Q: What surface does this nanobody cover on its target, a nonstructural protein from Microviridae sp.?

A: Mostly one strand, with parts of the nearby strands, loops and helices. No binding measurements enter this discussion; every structure and outcome is computed.

Q: The target sequence is: MKYNMFSIYDEKAKAYLPPFILPETGMAIRTFSDCINSRDHQFSKHPQDYTLFKIANFNDDNGHIDQEHQPIGNGIEYKNPEQEQYDEPQT

The starting binder, numbered sequentially rather than by an antibody scheme, is: EVQLVESGGGVVQPGGSLRLSCVASRIIVSSTAMAWYRQTPGNQRDWLATILQIGRLFYADSVKGRFTVSRDNAKNTVYLQMNSLRPEDTALYYCRDAHNEYWGQGTLVTVSS

Which residues meet?

A: The target's central strand runs from Q70 to N74, with E68 and H69 just before it and helical I76 and E77 just after. The binder's CDR2 lies along this stretch and reaches the target's F53 and E11. Framework residues meet the E68 end, while CDR3 touches the strand and the target's T25 and I29. Each variant is compared with its parent, the best design so far.

Q: Is predicted binding lower or higher after L52→V?

A: Lower. In CDR2, the binder's L52 lies across the target's P71, I72, G73 and N74. With valine, no reliable pose emerges. The shorter side chain probably cannot span that stretch.

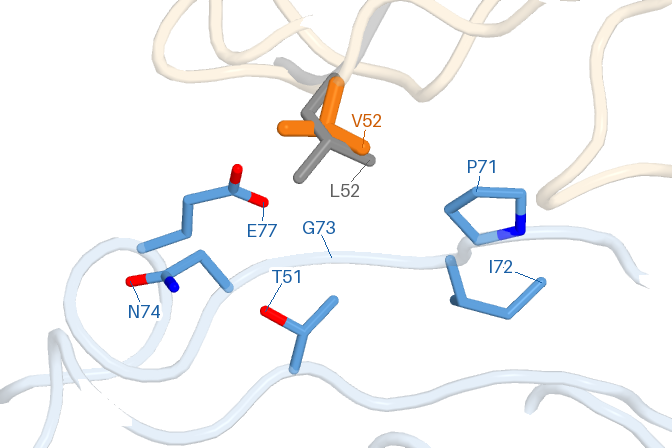
L52→V beside the target's P71 to N74; in the close-ups, the old side chain is gray, the new one orange and the target's residues blue. Here and below, any dashes link polar atoms that lie close in one sampled model; the text goes by what most predictions agree on, which may be fewer bonds.

Q: Do I54→S and A98→V together bring stronger predicted binding than the parent's?

A: Yes. In CDR2, isoleucine rested against the target's N74, I76 and E77; serine hydrogen-bonds to E77 through both side chain and backbone. In CDR3, valine adds the target's I72 to alanine's contact with Q70. The binder's R56 also gains contact with the target's N74 and a hydrogen bond to the Q48 backbone. Neither mutation can be credited alone here, and both carry forward.

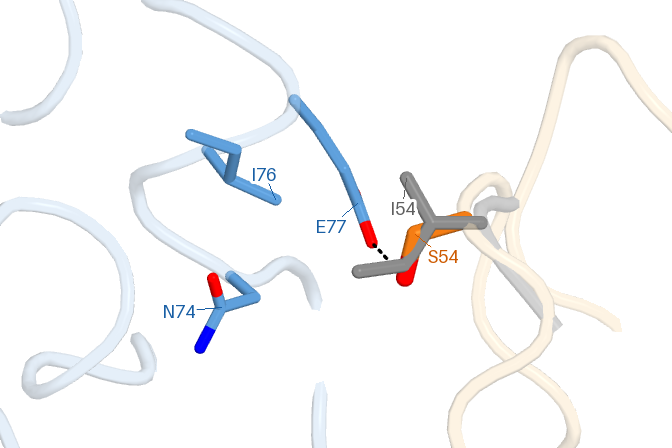
I54→S with the target's N74, I76 and E77.

Q: What happens to modelled binding with L52→R?

A: It gets much weaker, and the model cannot place the binder with confidence. A long, charged arginine seems ill suited to the uncharged stretch of target strand that leucine covers.

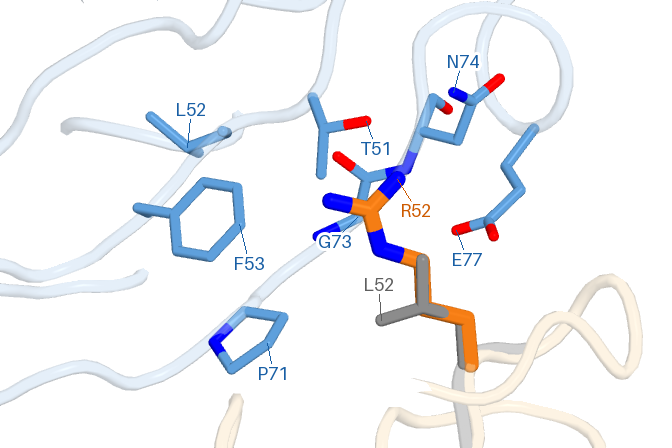
L52→R, laid onto the parent's pose, near the target's P71, G73, N74 and E77.

Q: Is predicted binding lower or higher after T50→V with R96→P?

A: Far lower, with no dependable pose. In CDR2, the binder's T50 hydrogen-bonds to the target's Q70 and touches P71; in CDR3, R96 forms a salt bridge with the target's E68. Valine lacks the hydroxyl, and proline lacks the charge and constrains the backbone. Either could be responsible.

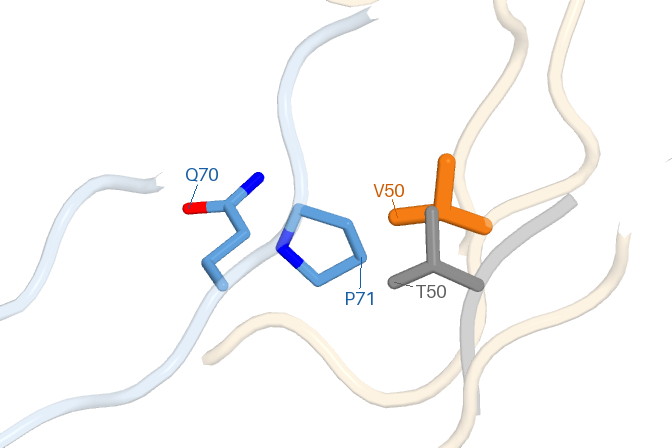
T50→V with the target's Q70 and P71.

Q: Does T50→R with F58→G strengthen computed binding?

A: No, it weakens greatly, and the binder's placement becomes uncertain. Arginine may crowd threonine's spot by the target's Q70 and P71, while glycine removes the CDR2 ring that lay against the target's F53 and P71. Their effects cannot be separated.

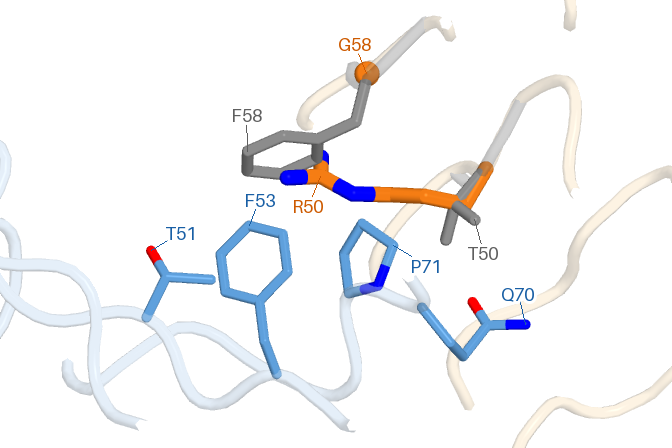
T50→R and F58→G, laid onto the parent's pose, with the target's T51, F53, Q70 and P71.

Q: What happens to predicted binding if we go with E101→Y?

A: It weakens. This CDR3 glutamate touches and hydrogen-bonds to the target's T25. Tyrosine bonds to the T25 backbone instead and loses the close packing. The site may prefer a flexible acid to a bulky ring.

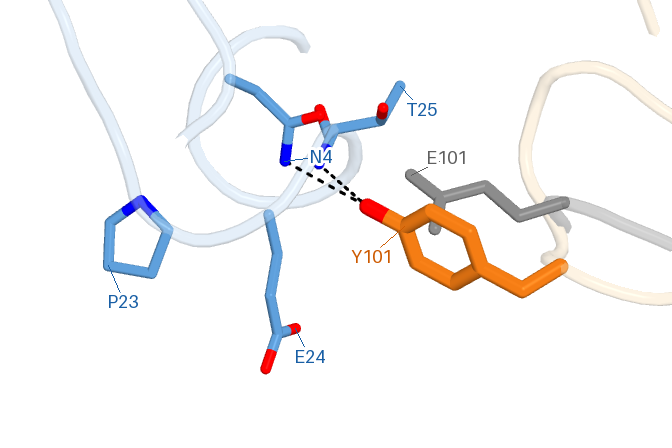
E101→Y with the target's N4, P23, E24 and T25.

Q: Is modelled binding lower or higher after T50→Q with Q53→H?

A: Much lower, and no trustworthy pose is found. Glutamine can hydrogen-bond, but may be too long to replace threonine beside the target's Q70 and P71. Histidine alters a CDR2 residue that leaned on the target's E77, so the cause stays open.

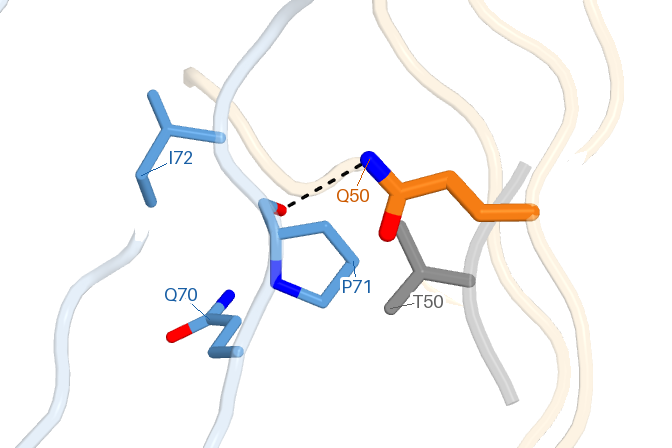
T50→Q with the target's Q70, P71 and I72.

Q: Do A33→S and V98→P bring stronger predicted binding?

A: No, binding weakens. In CDR1, alanine only grazed the target's P71 and I72; serine hydrogen-bonds to E77 and the I72 backbone. Proline gives up valine's hold on the target's Q70 and merely brushes I29 and I72. The pose shifts, separating the binder's Y37, T50 and L52 from the target's E68, Q70 and P71, respectively. The new bonds apparently do not repay those losses.

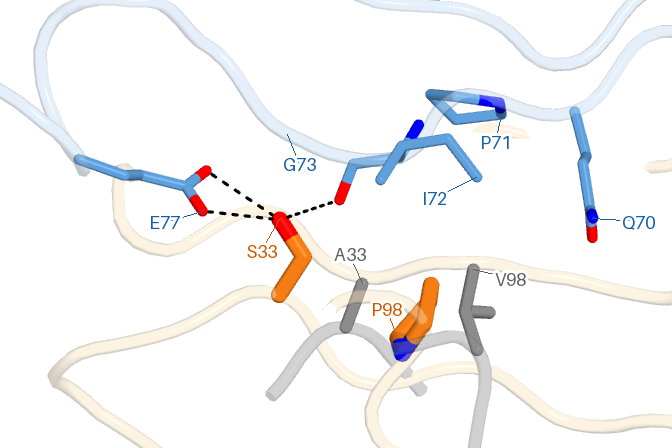
V98→P and A33→S with the target's Q70 to G73 and E77.

Q: What happens to computed binding with V98→A?

A: It improves, and this becomes the parent. Alanine keeps the target's Q70 but releases I72, which the binder's A33 now contacts. The binder's E101 gains a salt bridge with the target's K54, though framework Y37 loses its hydrogen bond to the target's E68. The smaller side chain may let the binder settle better. Only I54→S now differs from the start, so that mutation is a predicted gain by itself.

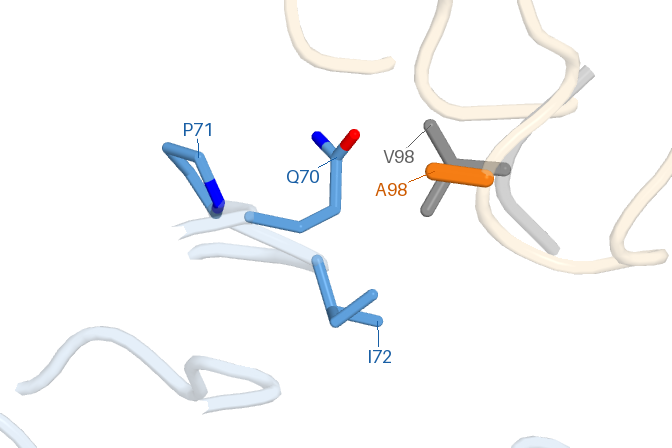
V98→A with the target's Q70, P71 and I72.

Q: Is predicted binding lower or higher after L52→E?

A: Far lower. The binder adopts a different pose, with glutamate touching and hydrogen-bonding to the target's Y16 and H69 instead of covering P71 to N74. Burying a charge against that strand is probably too costly.

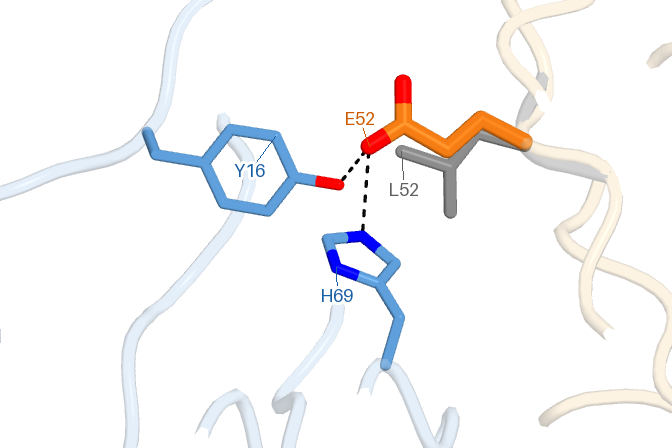
L52→E, with the parent laid onto the new pose, beside the target's Y16 and H69.

Q: Does S54→Q bring stronger modelled binding than the parent's?

A: No, it weakens. Glutamine keeps the backbone hydrogen bond and contact with the target's E77, but loses serine's side-chain bond. The binder's Y37 and Q53 gain hydrogen bonds, while its R56 and E101 lose the target's N74 and K54, respectively. A short hydroxyl seems better placed for E77 than a longer amide.

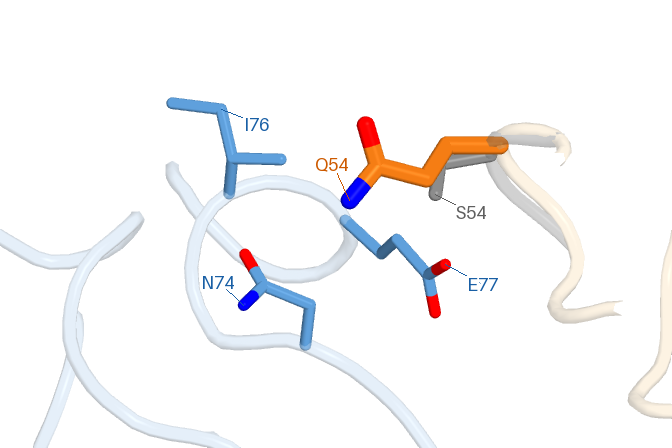
S54→Q with the target's N74, I76 and E77.

Q: What happens to predicted binding with T50→S?

A: It gets weaker. Serine still touches the target's P71 but, despite its hydroxyl, loses the hydrogen bond to Q70. The binder's L52 also leaves the target's I72. Threonine's methyl group may hold the hydroxyl in position.

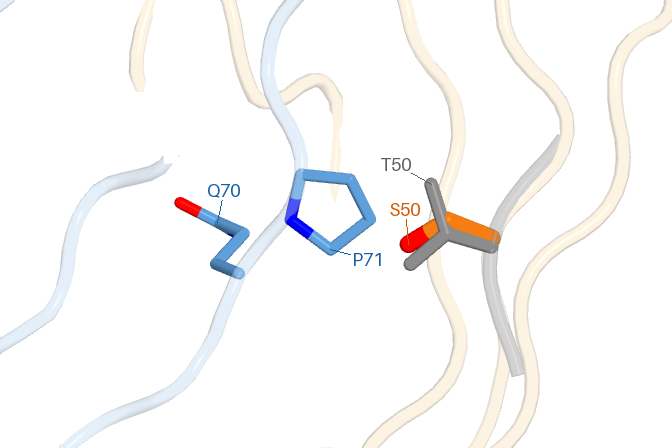
T50→S with the target's Q70 and P71.

Q: Is computed binding lower or higher after R96→W?

A: Much lower. In this parent, arginine forms a salt bridge with the target's E68 and a hydrogen bond to Q70, although it sits near the like-charged K54. Tryptophan makes neither bond, resting against Q70 and I72. The binder's Y37 switches from the target's Q70 to E68, and its L52 and R56 lose the target's N74. Arginine's polar links seem to outweigh any repulsion.

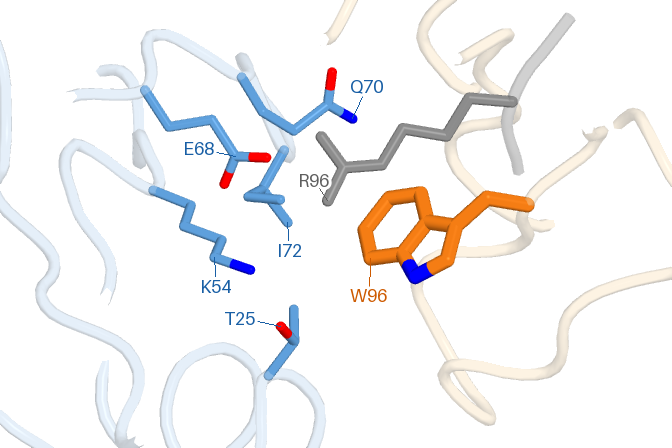
R96→W with the target's T25, K54, E68, Q70 and I72.

Q: Does F58→W bring stronger predicted binding?

A: Yes, and it carries forward. Tryptophan keeps phenylalanine's contacts with the target's T51, F53 and P71 and also reaches Y9. The larger ring probably covers this partly aromatic patch more fully, enough to offset the lost salt bridge between the binder's R56 and the target's E11.

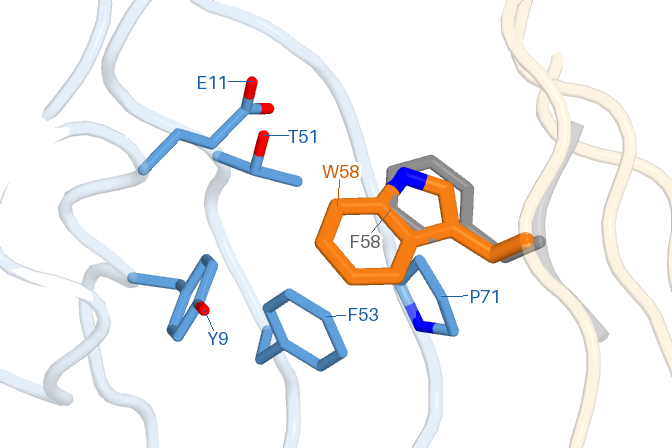
F58→W with the target's Y9, E11, T51, F53 and P71.

Q: What happens to modelled binding if we go with H99→Y?

A: It weakens. This CDR3 histidine sits against the target's I29 and I72 and hydrogen-bonds to the I72 backbone. Tyrosine keeps only I29, although the binder's Y37 regains its bond to the target's E68. Histidine's compact ring, with its nitrogens, likely suits the strand better.

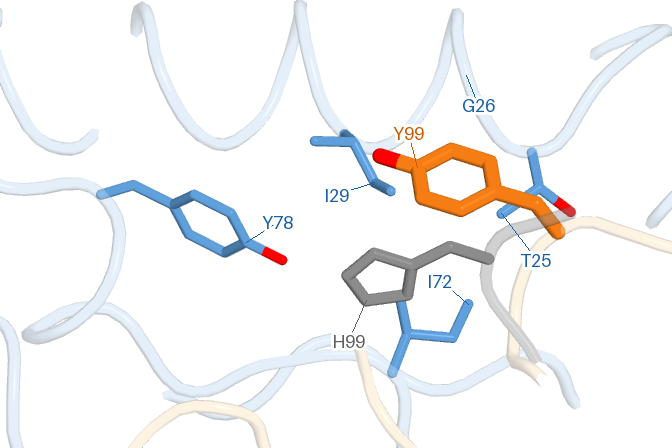
H99→Y with the target's T25, G26, I29, I72 and Y78.

Q: Is predicted binding lower or higher after T50→L?

A: Far lower, and the model settles on no convincing pose. Leucine cannot make threonine's hydrogen bond to the target's Q70, and its bulk may crowd P71.

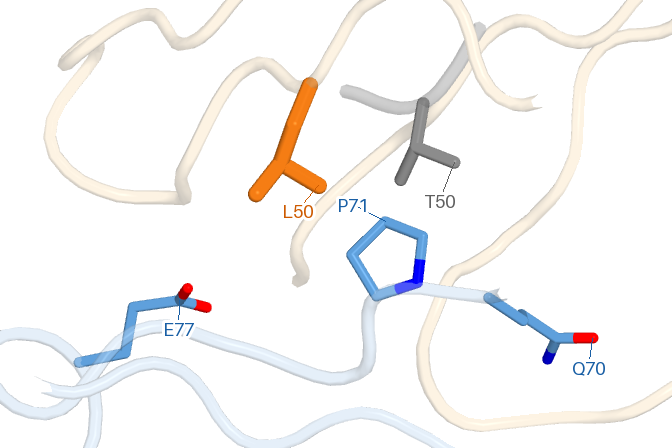
T50→L with the target's Q70, P71 and E77.

Q: Does T50→I strengthen computed binding?

A: No, it weakens greatly. Isoleucine branches like threonine and keeps contact with the target's P71, but cannot bond to Q70. The binder's A33, W47 and L52 lose the target's I72, H69 and P71, respectively, though R56 recovers its salt bridge. Both threonine's size and its hydroxyl appear to matter.

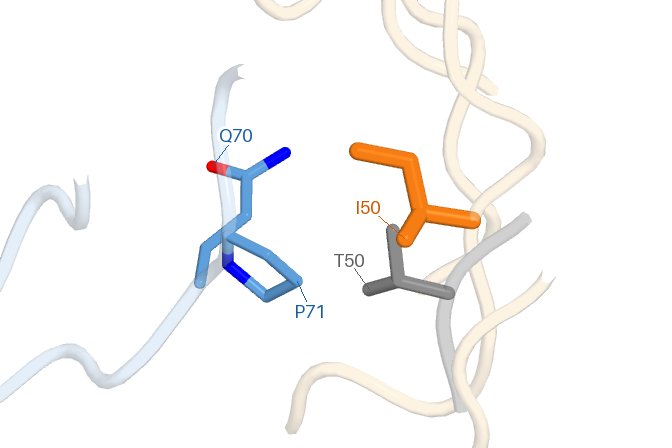
T50→I with the target's Q70 and P71.

Q: What happens to predicted binding with L52→W?

A: It gets much weaker. Tryptophan keeps leucine's contacts with the target's P71 to N74 and adds E77, and the binder's R56, W58 and A98 gain contacts too. Yet its A33, Y37 and W47 lose the target's I72, Q70 and H69, respectively. The big ring may wedge the rest of the interface apart.

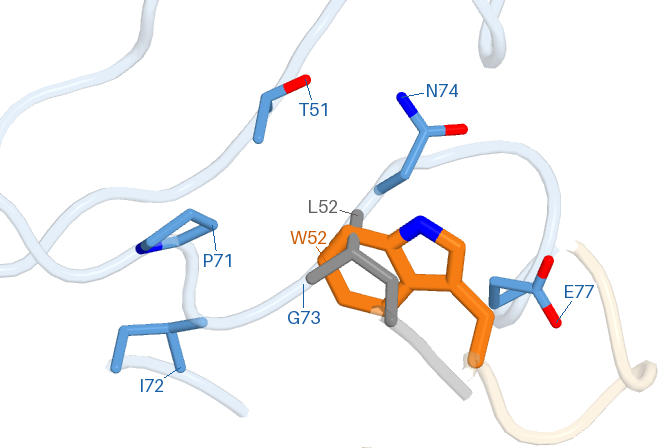
L52→W with the target's T51, P71 to N74 and E77.

Q: Which design is best overall?

A: The one carrying I54→S and F58→W, with alanine restored at 98. It has a confidently modelled interface and is predicted to bind far better than the start.

Its sequence is: EVQLVESGGGVVQPGGSLRLSCVASRIIVSSTAMAWYRQTPGNQRDWLATILQSGRLWYADSVKGRFTVSRDNAKNTVYLQMNSLRPEDTALYYCRDAHNEYWGQGTLVTVSS

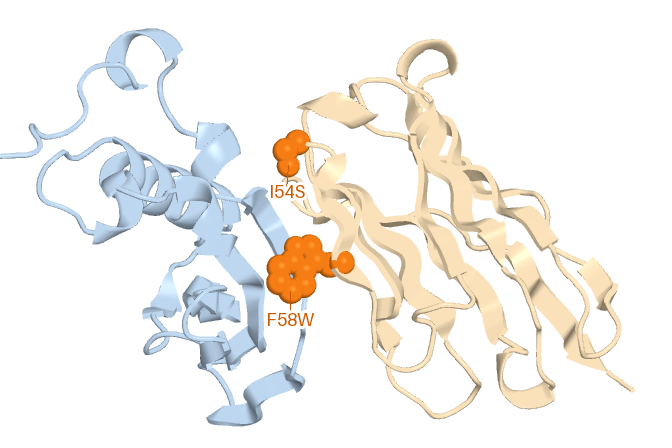
The final complex, with the target pale blue, the binder pale orange and the side chains that differ from the start as orange spheres.

Q: What does this target want from a binder?

A: The predictions favor a close fit along the target's Q70 to N74 strand. That means threonine at binder position 50, bonding to Q70, and leucine at 52, lying across the strand. On the flanks, they favor a small hydroxyl at 54 for the target's E77, and a large aromatic ring at 58 for its Y9, T51, F53 and P71.

In CDR3, they favor arginine at 96 for the target's E68 and Q70, small alanine at 98, histidine at 99 for the I72 backbone, and glutamate at 101 for T25 and K54.

They disfavor charge or a change of size at 52, every tested replacement for threonine at 50, and larger rings that displace the polar contacts at 96, 99 or 101. A residue's extra contacts seem to help only when the binder stays well seated on the strand.